Engineer: How does a nanobody grip a surface where hydrophobic strand residues lie among polar side chains and charged loops? The target is a lipid/polyisoprenoid-binding YceI-like domain-containing protein from Halomonadaceae.

Target sequence: MKKQGWAALMIAGLLPLSVHASSIEGTLEGETYEWFVLNGGQDSSAAYVETGEQMDITIMGFIDPDSRDAREALSMHLRIEDGELVDAQVIQLISSAATPPFYTSEGGSVDVSISHFEQQGRLLHIAGHIQGSMALQNSMDAVQDPDEEIMINVHFDVEAYRAEF

Starting nanobody: QVQLQESGGGLVQAGGSLRLSCAGSGRDPTIKFMAWFRQAPGKEREFVSSILDHRIDVVYRDSVKGRFTIARDNAANAVYLQMNSLKPEDTAVYYCAASESRRNKGYWGQGTQVTVSS

Here is the predicted structure of the unmutated complex.
Amino acid sequence: MKKQGWAALMIAGLLPLSVHASSIEGTLEGETYEWFVLNGGQDSSAAYVETGEQMDITIMGFIDPDSRDAREALSMHLRIEDGELVDAQVIQLISSAATPPFYTSEGGSVDVSISHFEQQGRLLHIAGHIQGSMALQNSMDAVQDPDEEIMINVHFDVEAYRAEF
Amino acid sequence: QVQLQESGGGLVQAGGSLRLSCAGSGRDPTIKFMAWFRQAPGKEREFVSSILDHRIDVVYRDSVKGRFTIARDNAANAVYLQMNSLKPEDTAVYYCAASESRRNKGYWGQGTQVTVSS
């Protein structure tokens, strides 16, 4: 009896190639993407602010693991209150200028779920999933266009540091 | 060293507007976050809004969302807070703060008083 499913599992189990471990991966419009949270020295692109009952997490994932070029970068903001996710915003950037046009969840509909949340001192390990639609915003003053949407389906697994004030 | 100085506070009637400004001076390392906090008499200092160096990631306290707008001028190393539809409960000393990524260290301004009368 051939075990064809086991061969696929063994190939998947042989991927220790995460020397630039991607922090966000999945699809945009069905095409596979990876993004990297950059942690060069003291300058991580994932951070959070903690104020009393509220935690605000900002995550910037870059296409190139060796560059802070914002072209096609994925930006996320997550608000946690009393351990529960209460708000999320996702922006898919297009150009290096990090200005509109870009796609934003403000004019679309995304579901975000958290699968791991662990805080030790200033370090936060958070993982989760984002699925849904994002609408095009053509300029800073423009209303998002609900007829110009893209679909996102990504998993994130990141470490963020608390901003010190 | 970063030194922060706020301006633009004052007295305004409910429903009015104010624009706060905060400019950095001194040695100017790479500032990751710039933020506004406020403290009302007898209360703890509370977060109002923050903005990252690329200006897309903005955060607001729920009670001010839709009424306040934060903006940042990276060339001037400055942050602004446009406050519209002000309410008496917005009365507080407003503080500018900055968080530096290189040393993961925070800096604070002296504060500017905002008073909203009914």

Analyst: It has to cover nonpolar surface while leaving polar groups either water or a partner. All structures and changes in binding here are computed, not measured. Numbering runs sequentially along each chain, without an antibody scheme.

Engineer: What does the replacement F33V in CDR1 do?

Analyst: It is predicted to improve binding and gives a new incumbent. Binder Phe33 lies against target Ala47, Val49, Ala163 and Phe165, whereas valine keeps only Ala163 and Phe165. The position stays hydrophobic, but the contacts do not explain why less coverage helps.

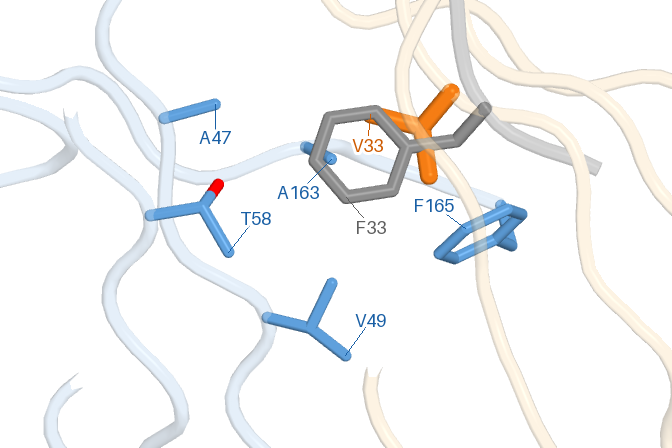
F33V, with the old side chain gray, the new one orange, and target residues including Ala47, Val49, Ala163 and Phe165 blue. The close-ups each come from a single predicted structure, whose polar contacts are dashed; a bond that most other predictions lack is treated as absent in the text.

Engineer: And K105T with G106T, in CDR3?

Analyst: The pair ranks far worse and is dropped. Binder Lys105 grazes target Glu164, and Gly106 grazes Glu164 and Phe165. The variant cannot be placed reliably. Threonine may be too bulky or restrictive where glycine sits, though neither replacement is isolated.

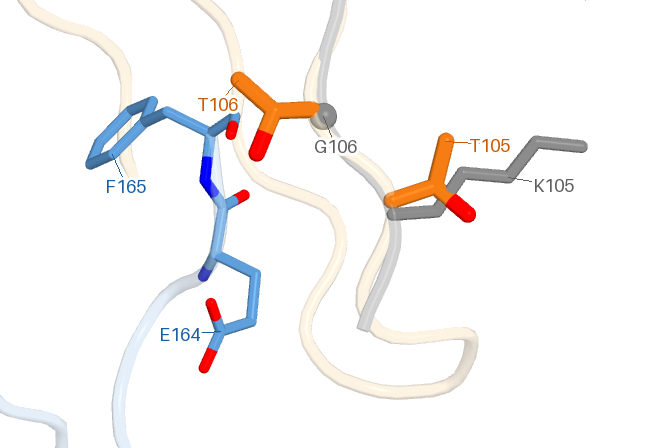
K105T and G106T, overlaid on the earlier pose, near target Glu164 and Phe165.

Engineer: What about D53K in CDR2?

Analyst: Predicted affinity falls sharply, so aspartate stays. Binder Asp53 has no consistent target partner, yet with lysine no dependable binding orientation emerges. The charge reversal may matter, but the contacts offer no explanation.

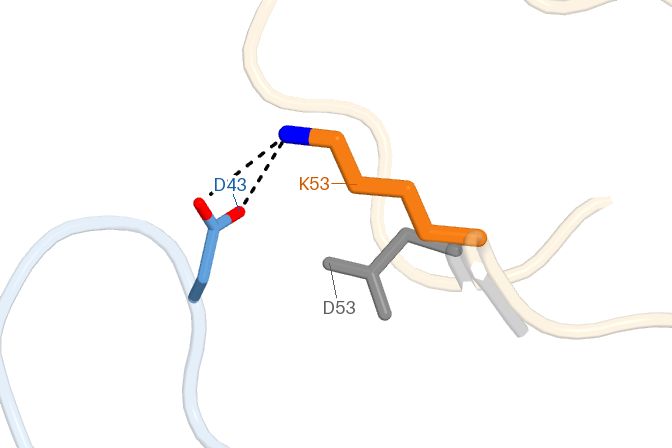
D53K, shown with target Asp43.

Engineer: How do A97S, S99Y and N104K fare together in CDR3?

Analyst: They underperform badly in silico and are discarded. Binder Ala97 and Ser99 rest on target Phe165, Ser99 also hydrogen-bonds to the Glu164 backbone, and binder Asn104 meets target Arg122 and Glu164. The variant's placement is uncertain. Tyrosine could crowd the target's C-terminus, but any of the replacements might contribute.

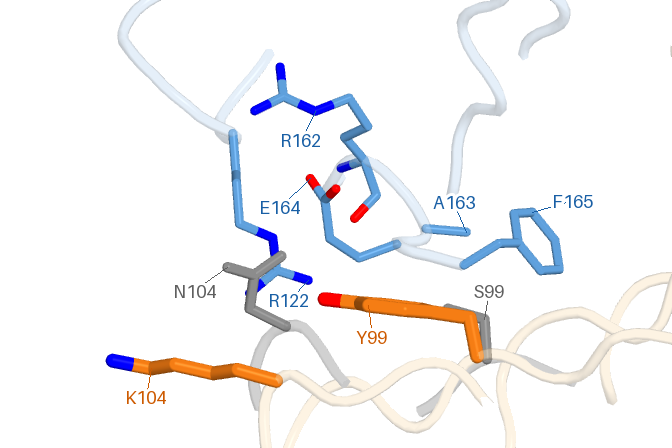
S99Y and N104K, overlaid on the earlier pose, beside target Arg122 and Arg162 through Phe165.

Engineer: Suppose D53K is paired with R102Y in CDR3?

Analyst: That trial ranks far worse, leaving the incumbent in place. Binder Arg102 hydrogen-bonds to target Tyr161 and, through its backbone, to target Arg122. The variant yields no trustworthy complex from which to read new contacts.

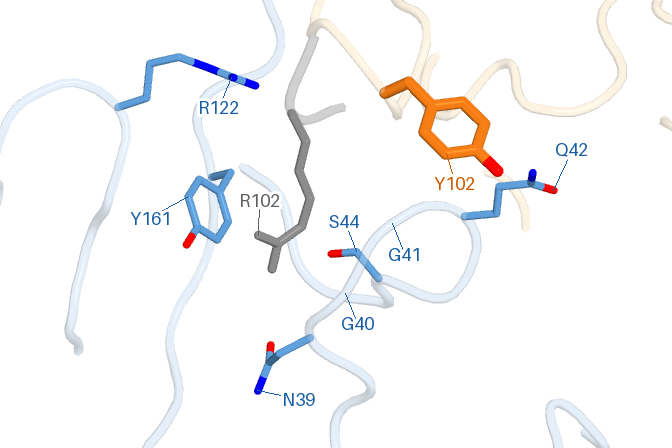
R102Y, overlaid on the earlier pose, near target Asn39 through Gln42, Arg122 and Tyr161.

Engineer: And R102Y alone?

Analyst: It is predicted to impair binding severely, so arginine remains. Again no reliable arrangement appears, meaning either half of the previous pair suffices for that. Tyrosine probably cannot reproduce arginine's charge and flexible hydrogen bonding near target Tyr161.

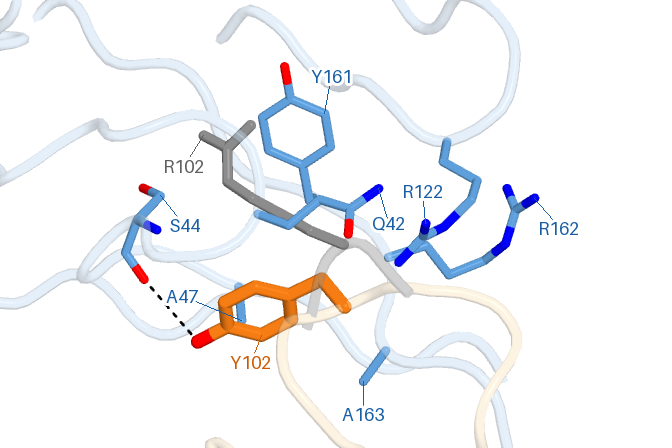
R102Y with target Gln42, Ser44, Arg122 and Tyr161.

Engineer: What comes of H54Y in CDR2 with S101L and N104G in CDR3?

Analyst: Predicted affinity rises, and all three carry forward. Binder Tyr54 keeps histidine's packing against target Met60 and Phe62, adding contact and a hydrogen bond with Arg68. Where binder Ser101 only brushes target Arg122, leucine covers target Ala47, Tyr161 and Ala163, and its backbone hydrogen-bonds to Arg122. Binder Gly104 largely gives up asparagine's contact with target Arg122 and Glu164. Burying more nonpolar surface plausibly helps, but the credit belongs to the set.

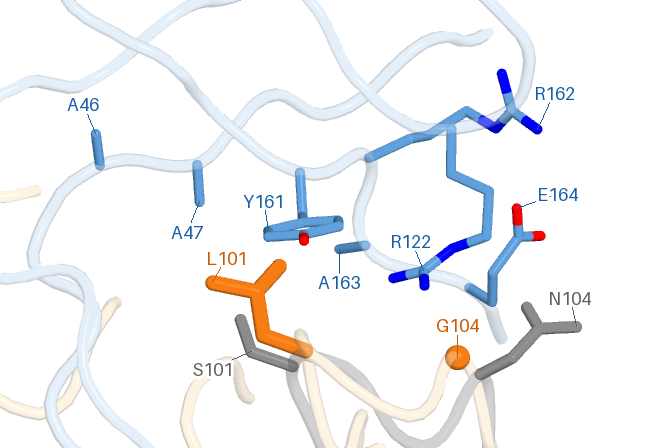
S101L and N104G with target Ala47, Arg122, Tyr161, Ala163 and Glu164.

Engineer: What does G106P do in CDR3?

Analyst: It ranks worse, so glycine is retained. Proline turns glycine's glancing contact with target Phe165 into packing, while binder Lys65 ends up near the similarly positive target Arg79. Together with the threonine trial, this suggests that position 106 benefits from glycine's small size or backbone freedom.

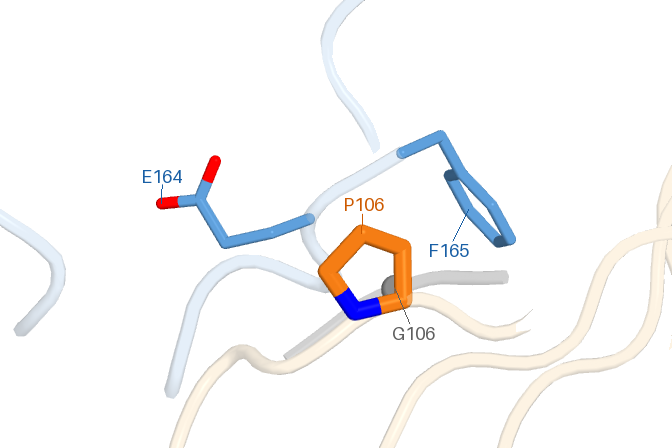
G106P beside target Glu164 and Phe165.

Engineer: And L52R in CDR2, with A98P and G104N in CDR3?

Analyst: Predicted affinity falls steeply, and the incumbent stands. The original contacts are all light: binder Leu52 with target Ala47 and Thr58, Ala98 with target Glu164 and Phe165, and Gly104 with target Arg122 and Glu164. The variant has no convincing placement. A partly buried charge or a proline-distorted backbone could be responsible.

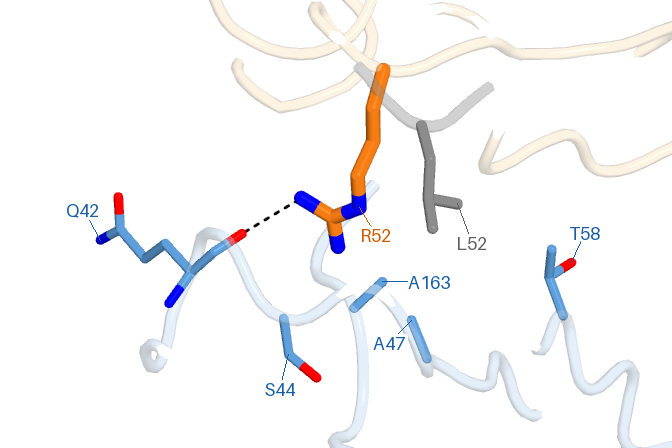
L52R with target Ser44, Ala47, Thr58 and Ala163.

Engineer: How about D53W and D57Y in CDR2?

Analyst: They underperform in silico and are not kept. Binder Asp53 now forms a salt bridge with target Arg68, which tryptophan trades for contact with target Ser45. Binder Asp57 touches target Thr58 and hydrogen-bonds to Ser75; tyrosine reaches further, to target Met76, His77, Gln89 and Ile91, bonding to the Ser75 and Gln89 backbones. Meanwhile binder Leu101 loses target Tyr161, and binder Lys65 nears target Arg79. Those costs and the lost salt bridge may outweigh the wider coverage.

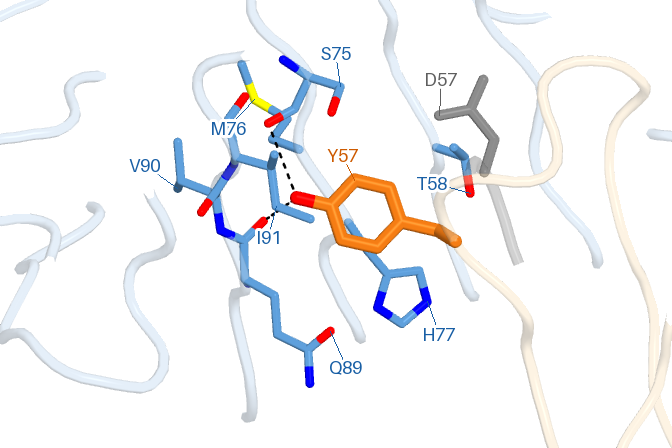
D57Y with target Thr58, Ser75, His77, Gln89 and Ile91.

Engineer: What about L52N and V59Y, also in CDR2?

Analyst: This combination is predicted to impair binding and is set aside. Binder Asn52 hydrogen-bonds to target Thr58, which leucine only skims. Binder Tyr59 keeps valine's contact with target Asp56, adds Arg79, and hydrogen-bonds to Gln54 and Asp56. The added contacts do not explain the loss, though new hydrogen bonds may fail to repay the cost of shedding water.

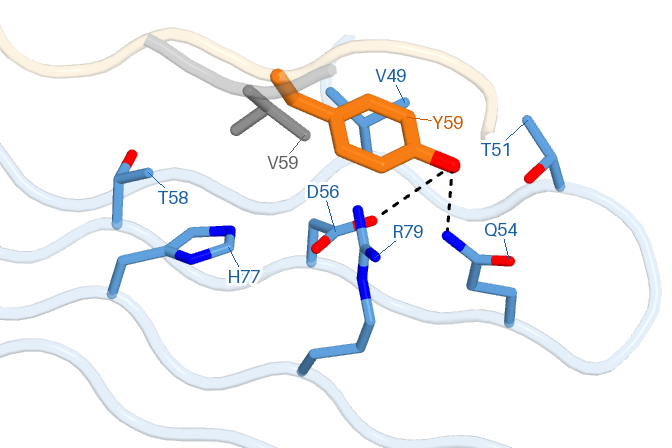
V59Y with target Gln54, Asp56, His77 and Arg79.

Engineer: And P29D with A35K in CDR1?

Analyst: The variant ranks far worse, and neither replacement survives. Binder Pro29 hardly reaches target Gln42, while binder Ala35 sits against target Phe165. No credible complex emerges afterwards. A long, charged lysine seems ill suited beside that ring, though its effect is not isolated.

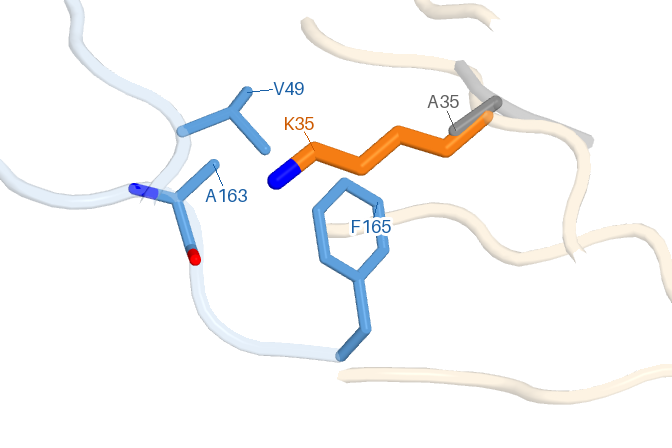
A35K, overlaid on the earlier pose, near target Val49, Ala163 and Phe165.

Engineer: What happens with V33F in CDR1 and V59N in CDR2?

Analyst: The pair outperforms the incumbent in silico and succeeds it. Restored binder Phe33 regains target Ala47 and Val49. Binder Asn59 still contacts target Asp56 and adds a hydrogen bond to His77. Elsewhere, binder Tyr54 gains target Ala70 and Ala98, and binder Lys32 meets target Arg68. Since valine ranks better at position 33 in the first trial, either the preference depends on context or Asn59 supplies the gain.

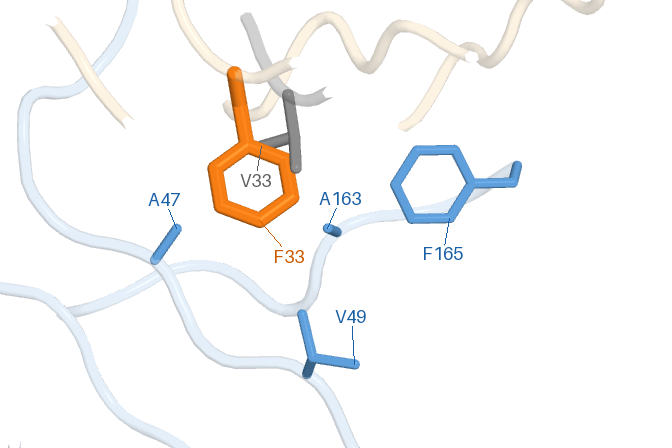
V33F with target Ala47, Val49, Ala163 and Phe165.

Engineer: And D57L with N59V in CDR2?

Analyst: Predicted affinity rises, and both are adopted. Binder Leu57 keeps aspartate's contact with target Thr58 and Met60 but loses the hydrogen bond to Ser75. Binder Val59 stays against target Asp56 without the His77 bond, and binder Leu52 loses its packing with target Thr58. Leucine may be cheaper to bury beside methionine than a carboxylate is, although the replacements are not separated.

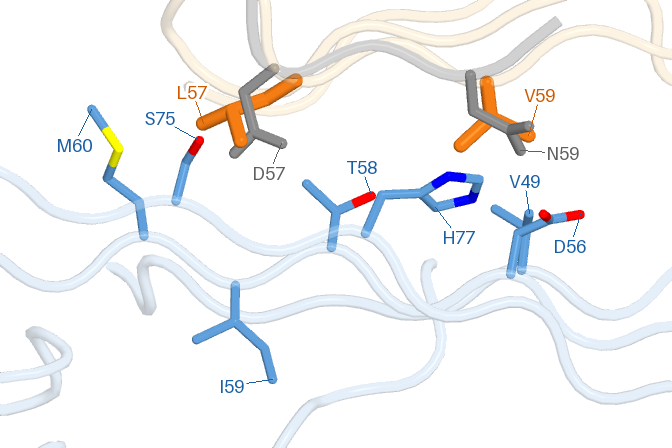
D57L and N59V with target Asp56, Thr58, Met60, Ser75 and His77.

Engineer: What about R55G in CDR2, with R102Y and G106P in CDR3?

Analyst: They rank far worse and are rejected. By now binder Arg102 forms a salt bridge with target Asp43 and hydrogen-bonds to the backbones of target Asn39 and Gly40. The variant sits differently: Tyr102 lies against target Ile91, Phe102 and Met140, Pro106 moves to Met140, and Gly55 loses arginine's faint contact there. Losing the Arg102 network may help release the original orientation.

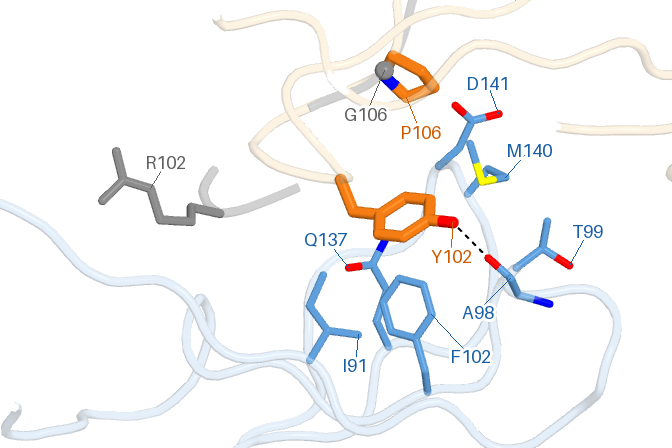
R102Y and G106P, with the old binder overlaid on the new pose, near target Ile91, Ala98, Phe102 and Met140.

Engineer: And L52P in CDR2 with R102Y?

Analyst: Predicted affinity falls a long way, so the incumbent holds. Binder Pro52 loses leucine's contact with target Ser45. Binder Tyr102 touches target Gly41 and Tyr161 and keeps its backbone bond to Arg122, but forfeits the links to Asn39, Gly40 and Asp43. The salt bridge from binder Asp53 to target Arg68 also disappears. Tyrosine again looks a poor substitute, though proline may share the blame.

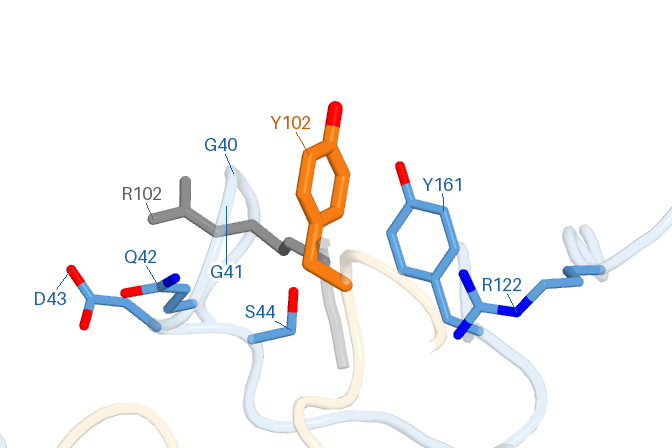
R102Y with target Gly40, Gly41, Asp43, Arg122 and Tyr161.

Engineer: Which design is best overall?

Analyst: The one from the D57L and N59V trial, which ranks far better than the start and has a confidently predicted interface. Its net replacements are H54Y, D57L, S101L and N104G.

Final sequence: QVQLQESGGGLVQAGGSLRLSCAGSGRDPTIKFMAWFRQAPGKEREFVSSILDYRILVVYRDSVKGRFTIARDNAANAVYLQMNSLKPEDTAVYYCAASELRRGKGYWGQGTQVTVSS

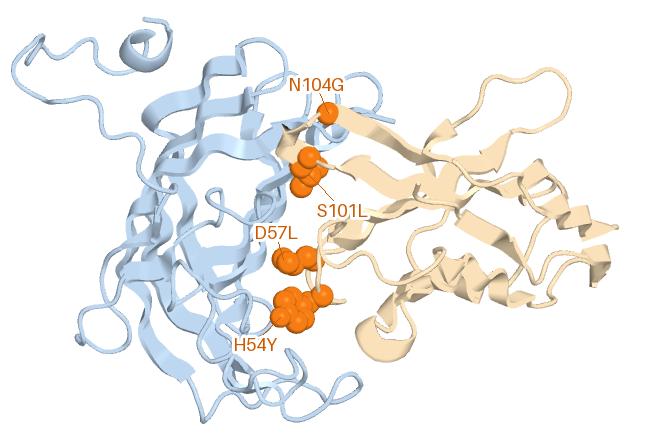
The final complex, with the target pale blue, the binder pale orange, and side chains that differ from the start as orange spheres.

Engineer: What does this target want from a binder?

Analyst: The predictions favor enclosing target Phe165 with small binder residues, Ala35, Ala97 and Ser99, and aromatic Phe37 and Trp108. Position 33 suits a hydrophobic side chain, with the best size unresolved. They also favor binder Leu101 against target Ala47 and Tyr161, and binder Tyr54 and Leu57 around target Met60, although each arrives alongside other replacements.

Charges are favored where they find partners: binder Arg102 at the target's Asn39 to Asp43 loop, and binder Asp53 beside target Arg68. The clearest things to avoid are tyrosine at 102, lysine at 53 and proline at 106, each predicted to impair binding alone. Combined trials also caution against bulk at 35, 59 or 99 and against replacing Leu52. Extra contacts or hydrogen bonds do not by themselves ensure higher predicted affinity.